Q: The target is large ribosomal subunit protein bL12 from Akkermansia muciniphila: MADINKIAEELGTLTILEAADLVKLLEEKWGVSAAAPVAAAGAAAAPAEAEEEKTEFNVVLTEAGANKIAVIKAVREVKAGLGLVDAKKLVEGTPAVILEAVSKDEANAAKAKLEEAGAKVDVK

The starting binder is an antibody Fv: VH: QVQLVQSGAEVKKPGASVKVSCKASGYTFTDYVMHWVRQAPGQGLEWMGYIFPDDGETKYNEKFRGKATMTSDTSASTAYMELSSLRSDDTAVYYCARELDSTASVLYWGQGTTVTVSS VL: DIVMTQSPSTLSASVGDRVTITCKASQDISKYLAWYQQKPGKAPKLLISDASTLQSGVPSRFSGSGSGTEFTLTISSLQPDDFATYFCQQVHSVPYTFGQGTKLEIK

Predicted starting complex, target first:
Amino acid sequence: MADINKIAEELGTLTILEAADLVKLLEEKWGVSAAAPVAAAGAAAAPAEAEEEKTEFNVVLTEAGANKIAVIKAVREVKAGLGLVDAKKLVEGTPAVILEAVSKDEANAAKAKLEEAGAKVDVK
Amino acid sequence: QVQLVQSGAEVKKPGASVKVSCKASGYTFTDYVMHWVRQAPGQGLEWMGYIFPDDGETKYNEKFRGKATMTSDTSASTAYMELSSLRSDDTAVYYCARELDSTASVLYWGQGTTVTVSS
Amino acid sequence: DIVMTQSPSTLSASVGDRVTITCKASQDISKYLAWYQQKPGKAPKLLISDASTLQSGVPSRFSGSGSGTEFTLTISSLQPDDFATYFCQQVHSVPYTFGQGTKLEIK
Repeated sequence: MADINKIAEELGTLTILEAADLVKLLEEKWGVSAAAPVAAAGAAAAPAEAEEEKTEFNVVLTEAGANKIAVIKAVREVKAGLGLVDAKKLVEGTPAVILEAVSKDEANAAKAKLEEAGAKVDVK
Repeated sequence: QVQLVQSGAEVKKPGASVKVSCKASGYTFTDYVMHWVRQAPGQGLEWMGYIFPDDGETKYNEKFRGKATMTSDTSASTAYMELSSLRSDDTAVYYCARELDSTASVLYWGQGTTVTVSS
Repeated sequence: DIVMTQSPSTLSASVGDRVTITCKASQDISKYLAWYQQKPGKAPKLLISDASTLQSGVPSRFSGSGSGTEFTLTISSLQPDDFATYFCQQVHSVPYTFGQGTKLEIK
């Protein structure tokens, strides 16, 4: 278990620039955004349009493309714990749901990874 | 029906190398990832890595990068693991193991190959 | 690397006891955890995949639960055949690390 007090002391020694860099690193590692205050500041314009804003997304593999092996490996990397046989079935059975009810950041990262392998992907 | 049969026990001197084999039967060899796991005497299990026999791609636990080399021969349905520059702390039982269909958990295990490194 | 910590390291129990073994992950691994049983001189045997899915041929007195960072293996009524060492393994992300093991001994 991490020593939260020791961590807080170490964080207090950072410059503002170092703290900003750490925030970006943590956002990437955890797939979250620390920029929520800006979104809240724009709430007057956004609430009516953001009334149906989704917090959970599905990642759908719509086409595997020309390099199915690369896409199979990418599916295994984005879908934790997945066996090779099931990864092959998903890629061969497009359109296929790869991830369900994940954060927007997780969904976009998975989409990027799968598209890098040559697939076509929808985030819904 | 699925069977993984490993090569026999080896006794080696420090600095030597050893190549452990794992012959698979009862399934399509290229359809499944093959894992390697070691267990030093009186110790727990350590995941070493896996190989995709379909294209030969490997993933290693960084602890064993440079020590272990995993290969396969698809025509013989056999996976191999070579250990180089052996030291006494490489003394262990080495297992091959095949994944389940749906998860990266391993269901079928070889009988283990004991590698003993002594001067 | 995701560190898997098992507790207790050794557990003494009698036939008929209900025993619980805990495995903690150093980060969220969702349900991607397996439990293995190993007897001396034998390869490990998969008992449970995906935290709670009992493998074919494994007695129903074994059960698994948990998600995220904390997982348990429970044997509802201990039998003589159950005295062994138990390992958890996360299969969420490479390297697929094991816990250090729990030795279940006859009291």

How does it sit on the target?

A: All structures and outcomes here are computed, not measured. H: and L: mark the antibody's heavy and light chains, each numbered sequentially, and target residues have no prefix.

The heavy chain supplies the salt bridges: H:Asp31 with Lys88, H:Asp55 and H:Glu57 with Lys73, H:Lys59 with Glu77, and H:Glu99 with Arg76. H:Tyr32 and H:Asp101 rest against Val85, H:Val33 against Leu84, and H:Phe52 against Lys73. The target loop from Ala80 to Gly83 lies against L:Tyr32 and L:His92 and forms backbone hydrogen bonds with both CDR3 loops. This design is the first baseline.

Q: What happens with H:Tyr32 to Leu and H:Lys59 to Asn?

A: The mutant underperforms in silico. The edits remove the ring that meets Val85 and the charge that pairs with Glu77. Either loss could matter, but the mutant has no reliable placement on the target, so its contacts are unknown.

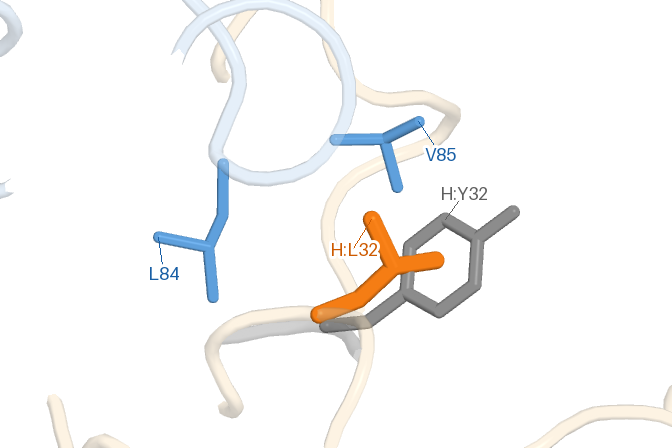
H:Tyr32 to Leu near Leu84 and Val85, overlaid on the baseline pose, with the old side chain gray, the new one orange and target residues blue. Dashes in these pictures mark polar contacts in a single prediction; only those that persist from model to model count as bonds in the text.

Q: How about H:Val33 to Arg with H:Ala104 to Tyr?

A: The calculation disfavors the pair. In the baseline, H:Val33 touches Leu84 and the H:Ala104 backbone hydrogen-bonds to Gly81. Much larger side chains may crowd these spots, though the new pose is too uncertain to show it.

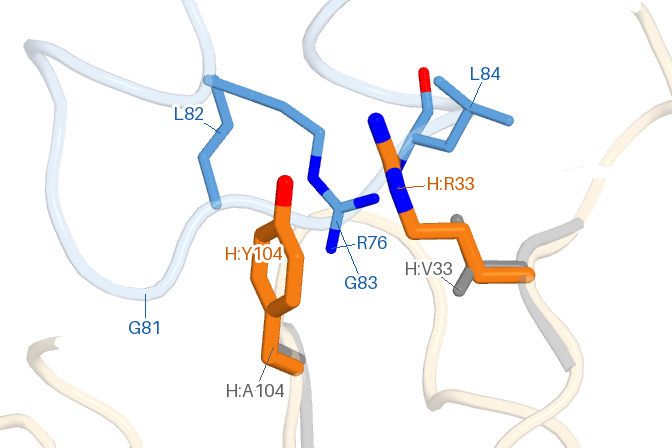
H:Val33 to Arg and H:Ala104 to Tyr, overlaid on the baseline pose, with Arg76 and Gly81 through Leu84.

Q: And H:Thr103 to Asn with L:His92 to Ile?

A: Together they are predicted to weaken binding. H:Thr103 only grazes Gly81 through Gly83, while L:His92 leans on Ala80. No dependable pose emerges, and neither edit can be singled out.

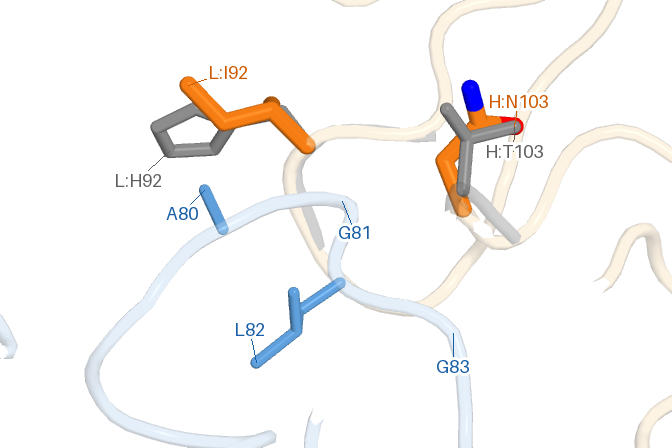
H:Thr103 to Asn and L:His92 to Ile beside Ala80 through Gly83.

Q: What does H:Asp31 to Tyr do?

A: It underperforms in silico. A neutral tyrosine cannot replace the salt bridge to Lys88, which is a plausible cause, although where this mutant sits is unresolved.

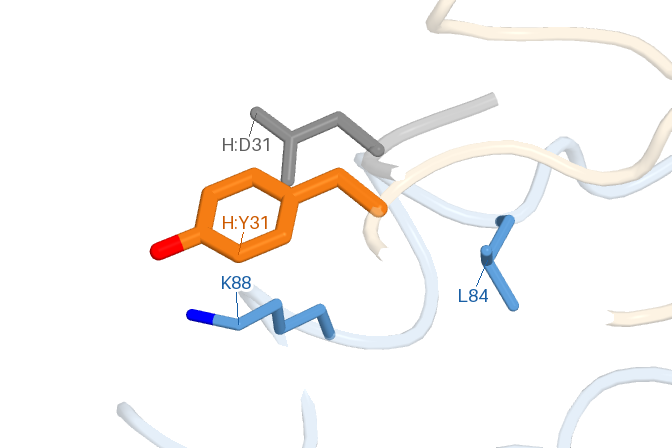
H:Asp31 to Tyr with Leu84 and Lys88.

Q: What about H:Asp101 to Glu?

A: The modelled interface deteriorates. This CDR-H3 aspartate lies against Val85 and bonds to Asp86, backbone to backbone. Glutamate keeps the charge and adds a methylene, but without a trustworthy pose the contacts cannot explain the result.

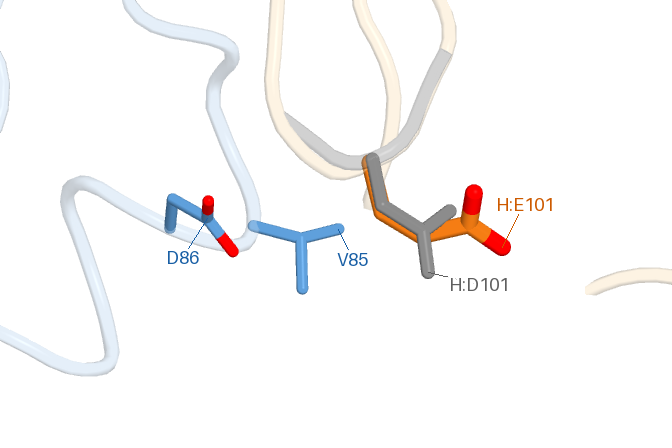
H:Asp101 to Glu with Val85 and Asp86.

Q: How does L:Tyr32 to Met fare?

A: It comes out about level with the baseline in the calculation. The CDR-L1 tyrosine covers Ala80 and Gly81, whereas methionine meets only Ala80, so the aromatic ring appears dispensable. The edit is not kept.

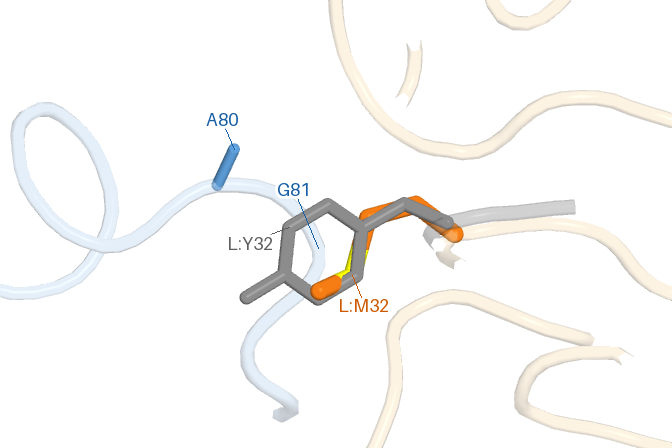
L:Tyr32 to Met with Ala80 and Gly81.

Q: And H:Val33 to Asp with L:Tyr32 to His?

A: Predicted binding is essentially unchanged. H:Asp33 trades the nonpolar contact with Leu84 for a salt bridge to Arg76. L:His32 still covers Ala80 and Gly81 and adds a hydrogen bond to the Ala80 backbone. The new polar contacts may only repay the cost of shedding water, or the edits may offset each other. The starting design remains the baseline.

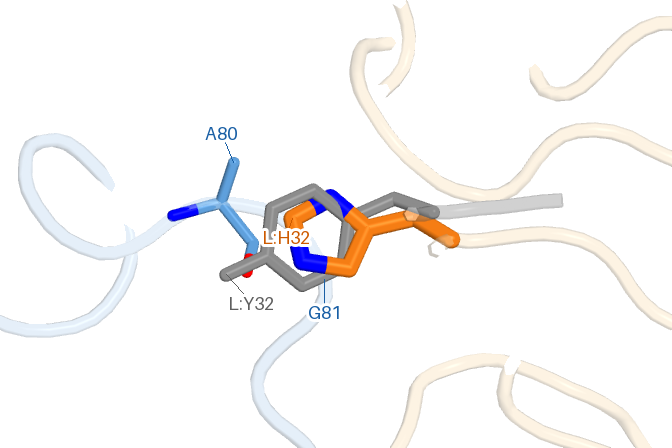
L:Tyr32 to His with Ala80 and Gly81.

Q: What about L:Tyr32 to Thr?

A: This edit is predicted to strengthen binding greatly, and the mutant becomes the baseline. Threonine keeps the Ala80 contact and gives up Gly81. Methionine does the same without benefit, so the contacts alone do not explain the gain. A short, branched side chain may fit more easily beside this loop.

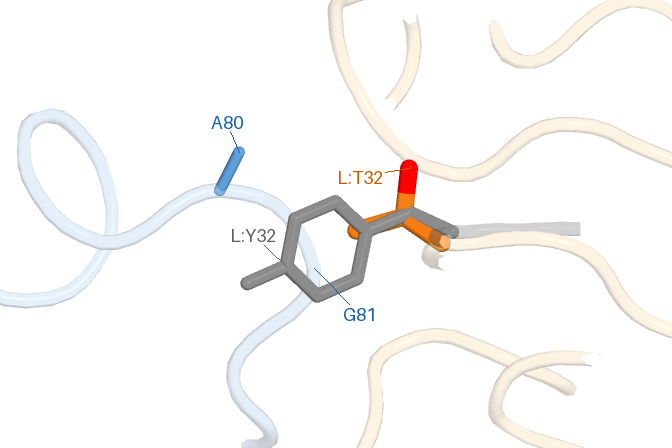
L:Tyr32 to Thr with Ala80 and Gly81.

Q: From there, what does L:Thr32 to His do?

A: The calculation disfavors it. Threonine touches just Ala80, while histidine also reaches Gly81 and hydrogen-bonds to the Ala80 backbone. Those additions apparently do not make up for accommodating the larger ring in this setting.

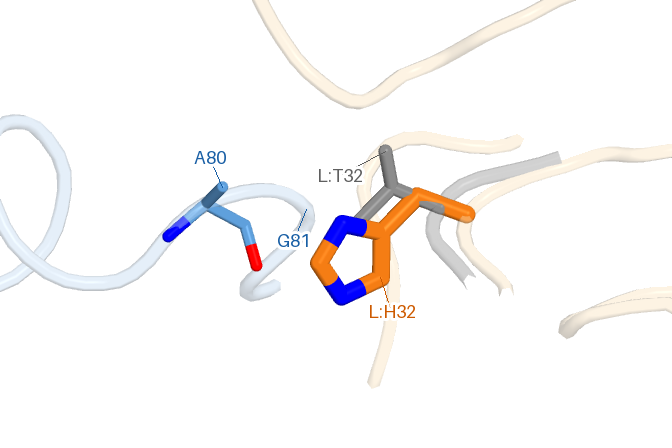
L:Thr32 to His with Ala80 and Gly81.

Q: And L:Thr32 to His together with L:His92 to Arg?

A: The modelled interface deteriorates sharply. L:His32 again spans Ala80 and Gly81, now without the hydrogen bond, and L:Arg92 meets Ala80 as its predecessor does. The drop exceeds that for L:His32 alone, suggesting that a long, positive side chain suits this uncharged patch poorly, at least in this pairing.

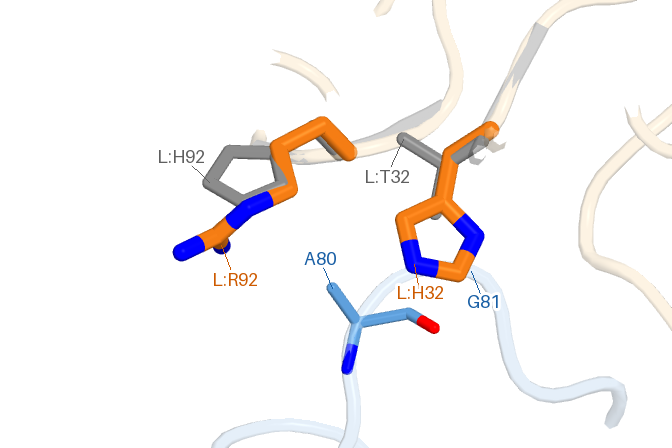
L:Thr32 to His and L:His92 to Arg with Ala80 and Gly81.

Q: What comes of H:Asp31 to Leu with H:Asp101 to Glu?

A: This mutant underperforms in silico. In the current baseline's model, H:Asp31 only brushes Leu84, Val85 and Lys88, and leucine loses even that light touch on Lys88. H:Glu101 preserves the Val85 contact and the backbone bond to Asp86. Losing a negative charge near Lys88 could be responsible, but the glutamate edit is also disfavored by itself in the starting design.

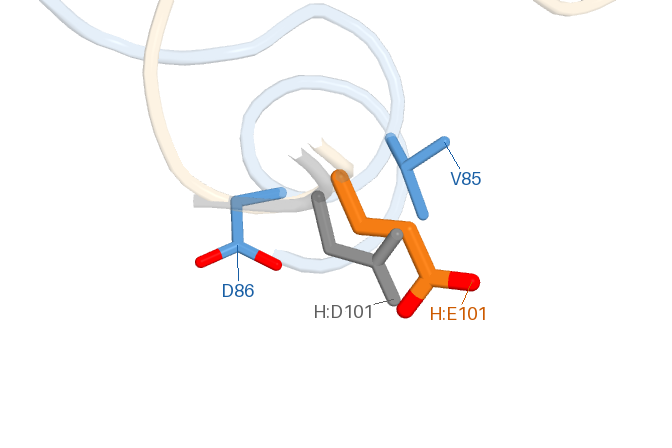
H:Asp101 to Glu with Val85 and Asp86.

Q: How about H:Glu57 to Asp?

A: The calculation favors it, so it joins L:Thr32 in the baseline. Both acids lie against Lys73 and form a salt bridge with it, leaving the kind of contact unchanged. The shorter CDR-H2 side chain may hold the same charge pair with less flexibility to lose.

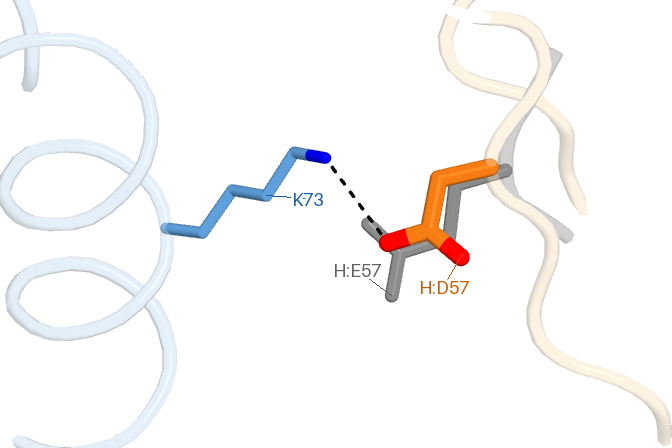
H:Glu57 to Asp with Lys73.

Q: What does H:Asp31 to Trp do?

A: It is predicted to weaken binding. H:Asp31 forms its salt bridge to Lys88 in this baseline, whereas tryptophan merely skims Leu84, Val85 and Lys88. H:Phe52 also loses contact with Arg76. Along with the tyrosine and leucine mutants, this suggests that charge serves the position better than bulk.

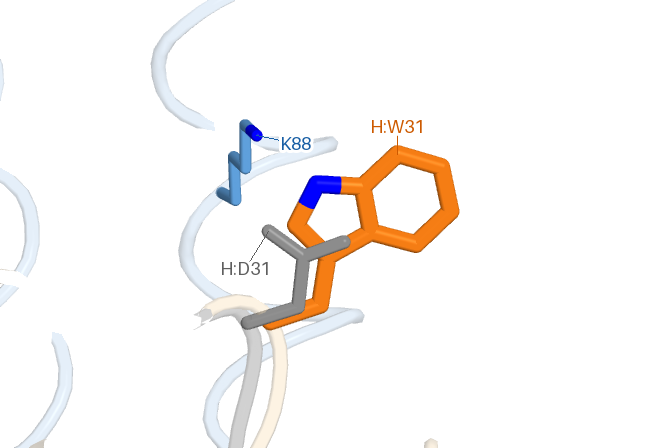
H:Asp31 to Trp with Lys88.

Q: And H:Asp57 to Met?

A: The mutant underperforms by a wide margin in silico. Methionine still lies along Lys73 but cannot form the salt bridge. Elsewhere, L:Thr32 gains contact with Gly81 and H:Phe52 loses Arg76. The likeliest reading is that Lys73 needs a negative partner here, and nonpolar contact is no substitute.

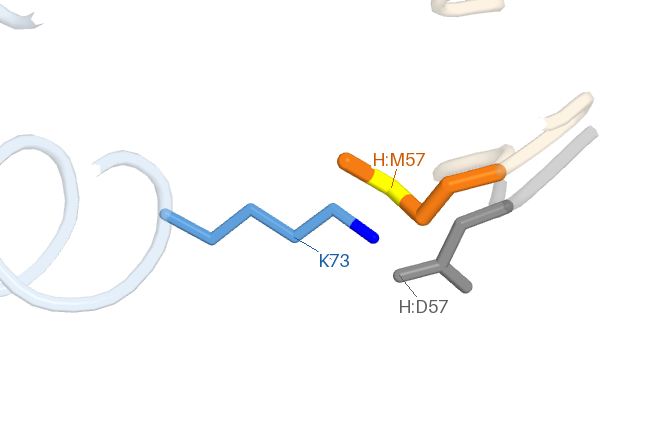
H:Asp57 to Met with Lys73.

Q: What happens with H:Phe52 to Ile and H:Ala104 to Pro?

A: The modelled interface improves, and both edits enter the baseline. H:Phe52 touches Lys73, Arg76 and Leu84, while isoleucine keeps only Lys73. Proline, which has no amide hydrogen, replaces alanine's backbone bond to Gly81 with packing against Gly81 and Leu82. L:Thr32 shifts from Ala80 to Gly81. Proline may stiffen CDR-H3 in a useful shape, but the effects of the two edits cannot be separated.

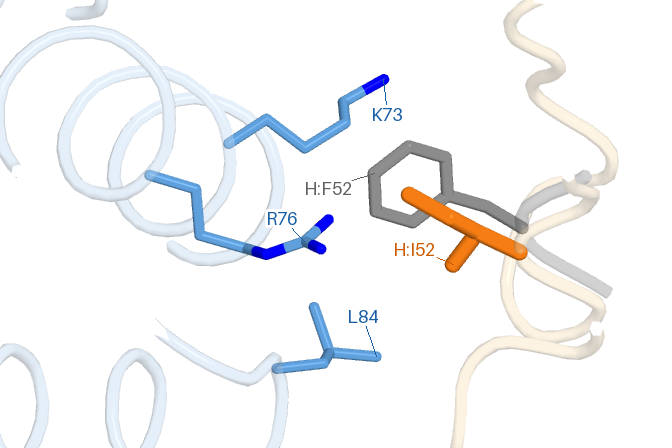
H:Phe52 to Ile with Lys73, Arg76 and Leu84.

Q: How does L:Thr32 to His fare in this background?

A: The calculation finds little difference, and threonine stays. Histidine keeps the Gly81 contact and adds packing and a hydrogen bond at Ala80, but L:Val91 loses its backbone bond to Gly81. These changes may cancel. Since the same edit is disfavored in an earlier baseline, its effect seems to depend on the surrounding residues.

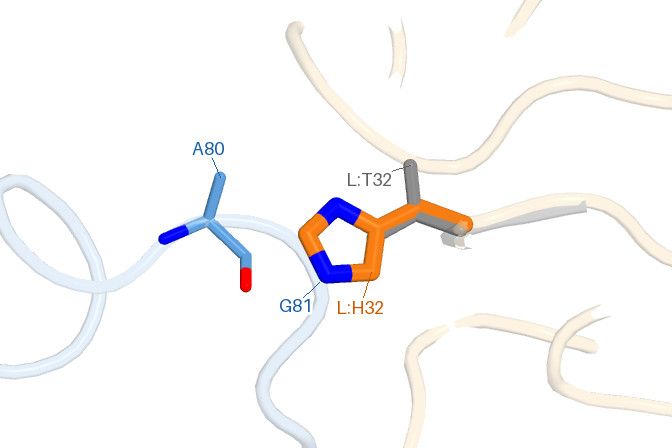
L:Thr32 to His with Ala80 and Gly81.

Q: What about H:Asp101 to Pro?

A: Predicted binding holds about steady, and the baseline keeps aspartate. Proline retains both the Val85 contact and the backbone bond to Asp86, while H:Asp55 gains a contact with Ile69. Because proline is tolerated and glutamate is disfavored, compact shape may matter more here than charge.

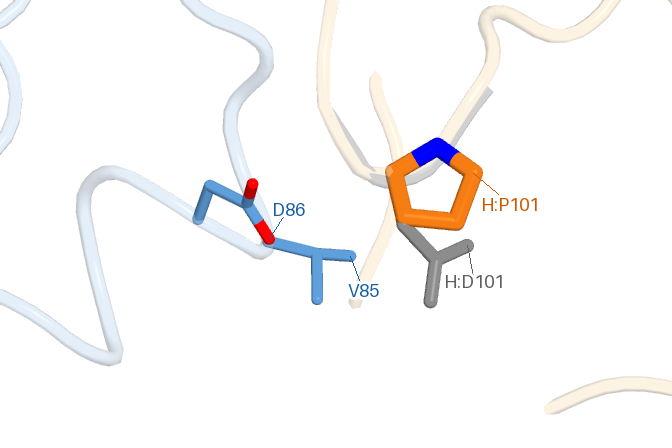
H:Asp101 to Pro with Val85 and Asp86.

Q: Which design comes out best overall?

A: It carries L:Tyr32 to Thr, H:Glu57 to Asp, H:Phe52 to Ile and H:Ala104 to Pro. It far outperforms the start in silico, and its interface is predicted with confidence.

Its sequence is: VH: QVQLVQSGAEVKKPGASVKVSCKASGYTFTDYVMHWVRQAPGQGLEWMGYIIPDDGDTKYNEKFRGKATMTSDTSASTAYMELSSLRSDDTAVYYCARELDSTPSVLYWGQGTTVTVSS VL: DIVMTQSPSTLSASVGDRVTITCKASQDISKTLAWYQQKPGKAPKLLISDASTLQSGVPSRFSGSGSGTEFTLTISSLQPDDFATYFCQQVHSVPYTFGQGTKLEIK

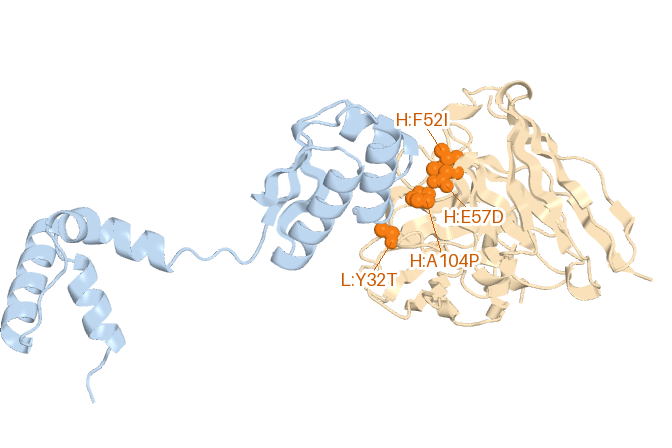
The whole final complex, with the target pale blue, the binder pale orange and the side chains that differ from the start as orange spheres.

Q: So what does this target want from a binder?

A: The predictions favor acids facing the basic residues on its helices: H:Asp31 at Lys88, and H:Asp57 at Lys73, where aspartate is preferred to glutamate. H:Asp55 and H:Glu99 also pair with Lys73 and Arg76, though no mutant tests them. Packing comes from H:Tyr32 and a compact residue at H:101 on Val85, H:Val33 on Leu84, and H:Ile52 on Lys73.

Along the loop from Ala80 to Gly83, the models favor small side chains and close backbone contact. L:Thr32 fits there, as does H:Pro104 when introduced with H:Ile52. H:Ser102 and L:Val91 supply backbone hydrogen bonds, and L:His92 covers Ala80.

The calculations argue against hydrophobic replacements for the acids at H:31 and H:57, glutamate at H:101, arginine at L:92 alongside L:His32, and bulky residues at H:33 and H:104 together. Overall, they reward matched charge and compact fit more consistently than added contacts.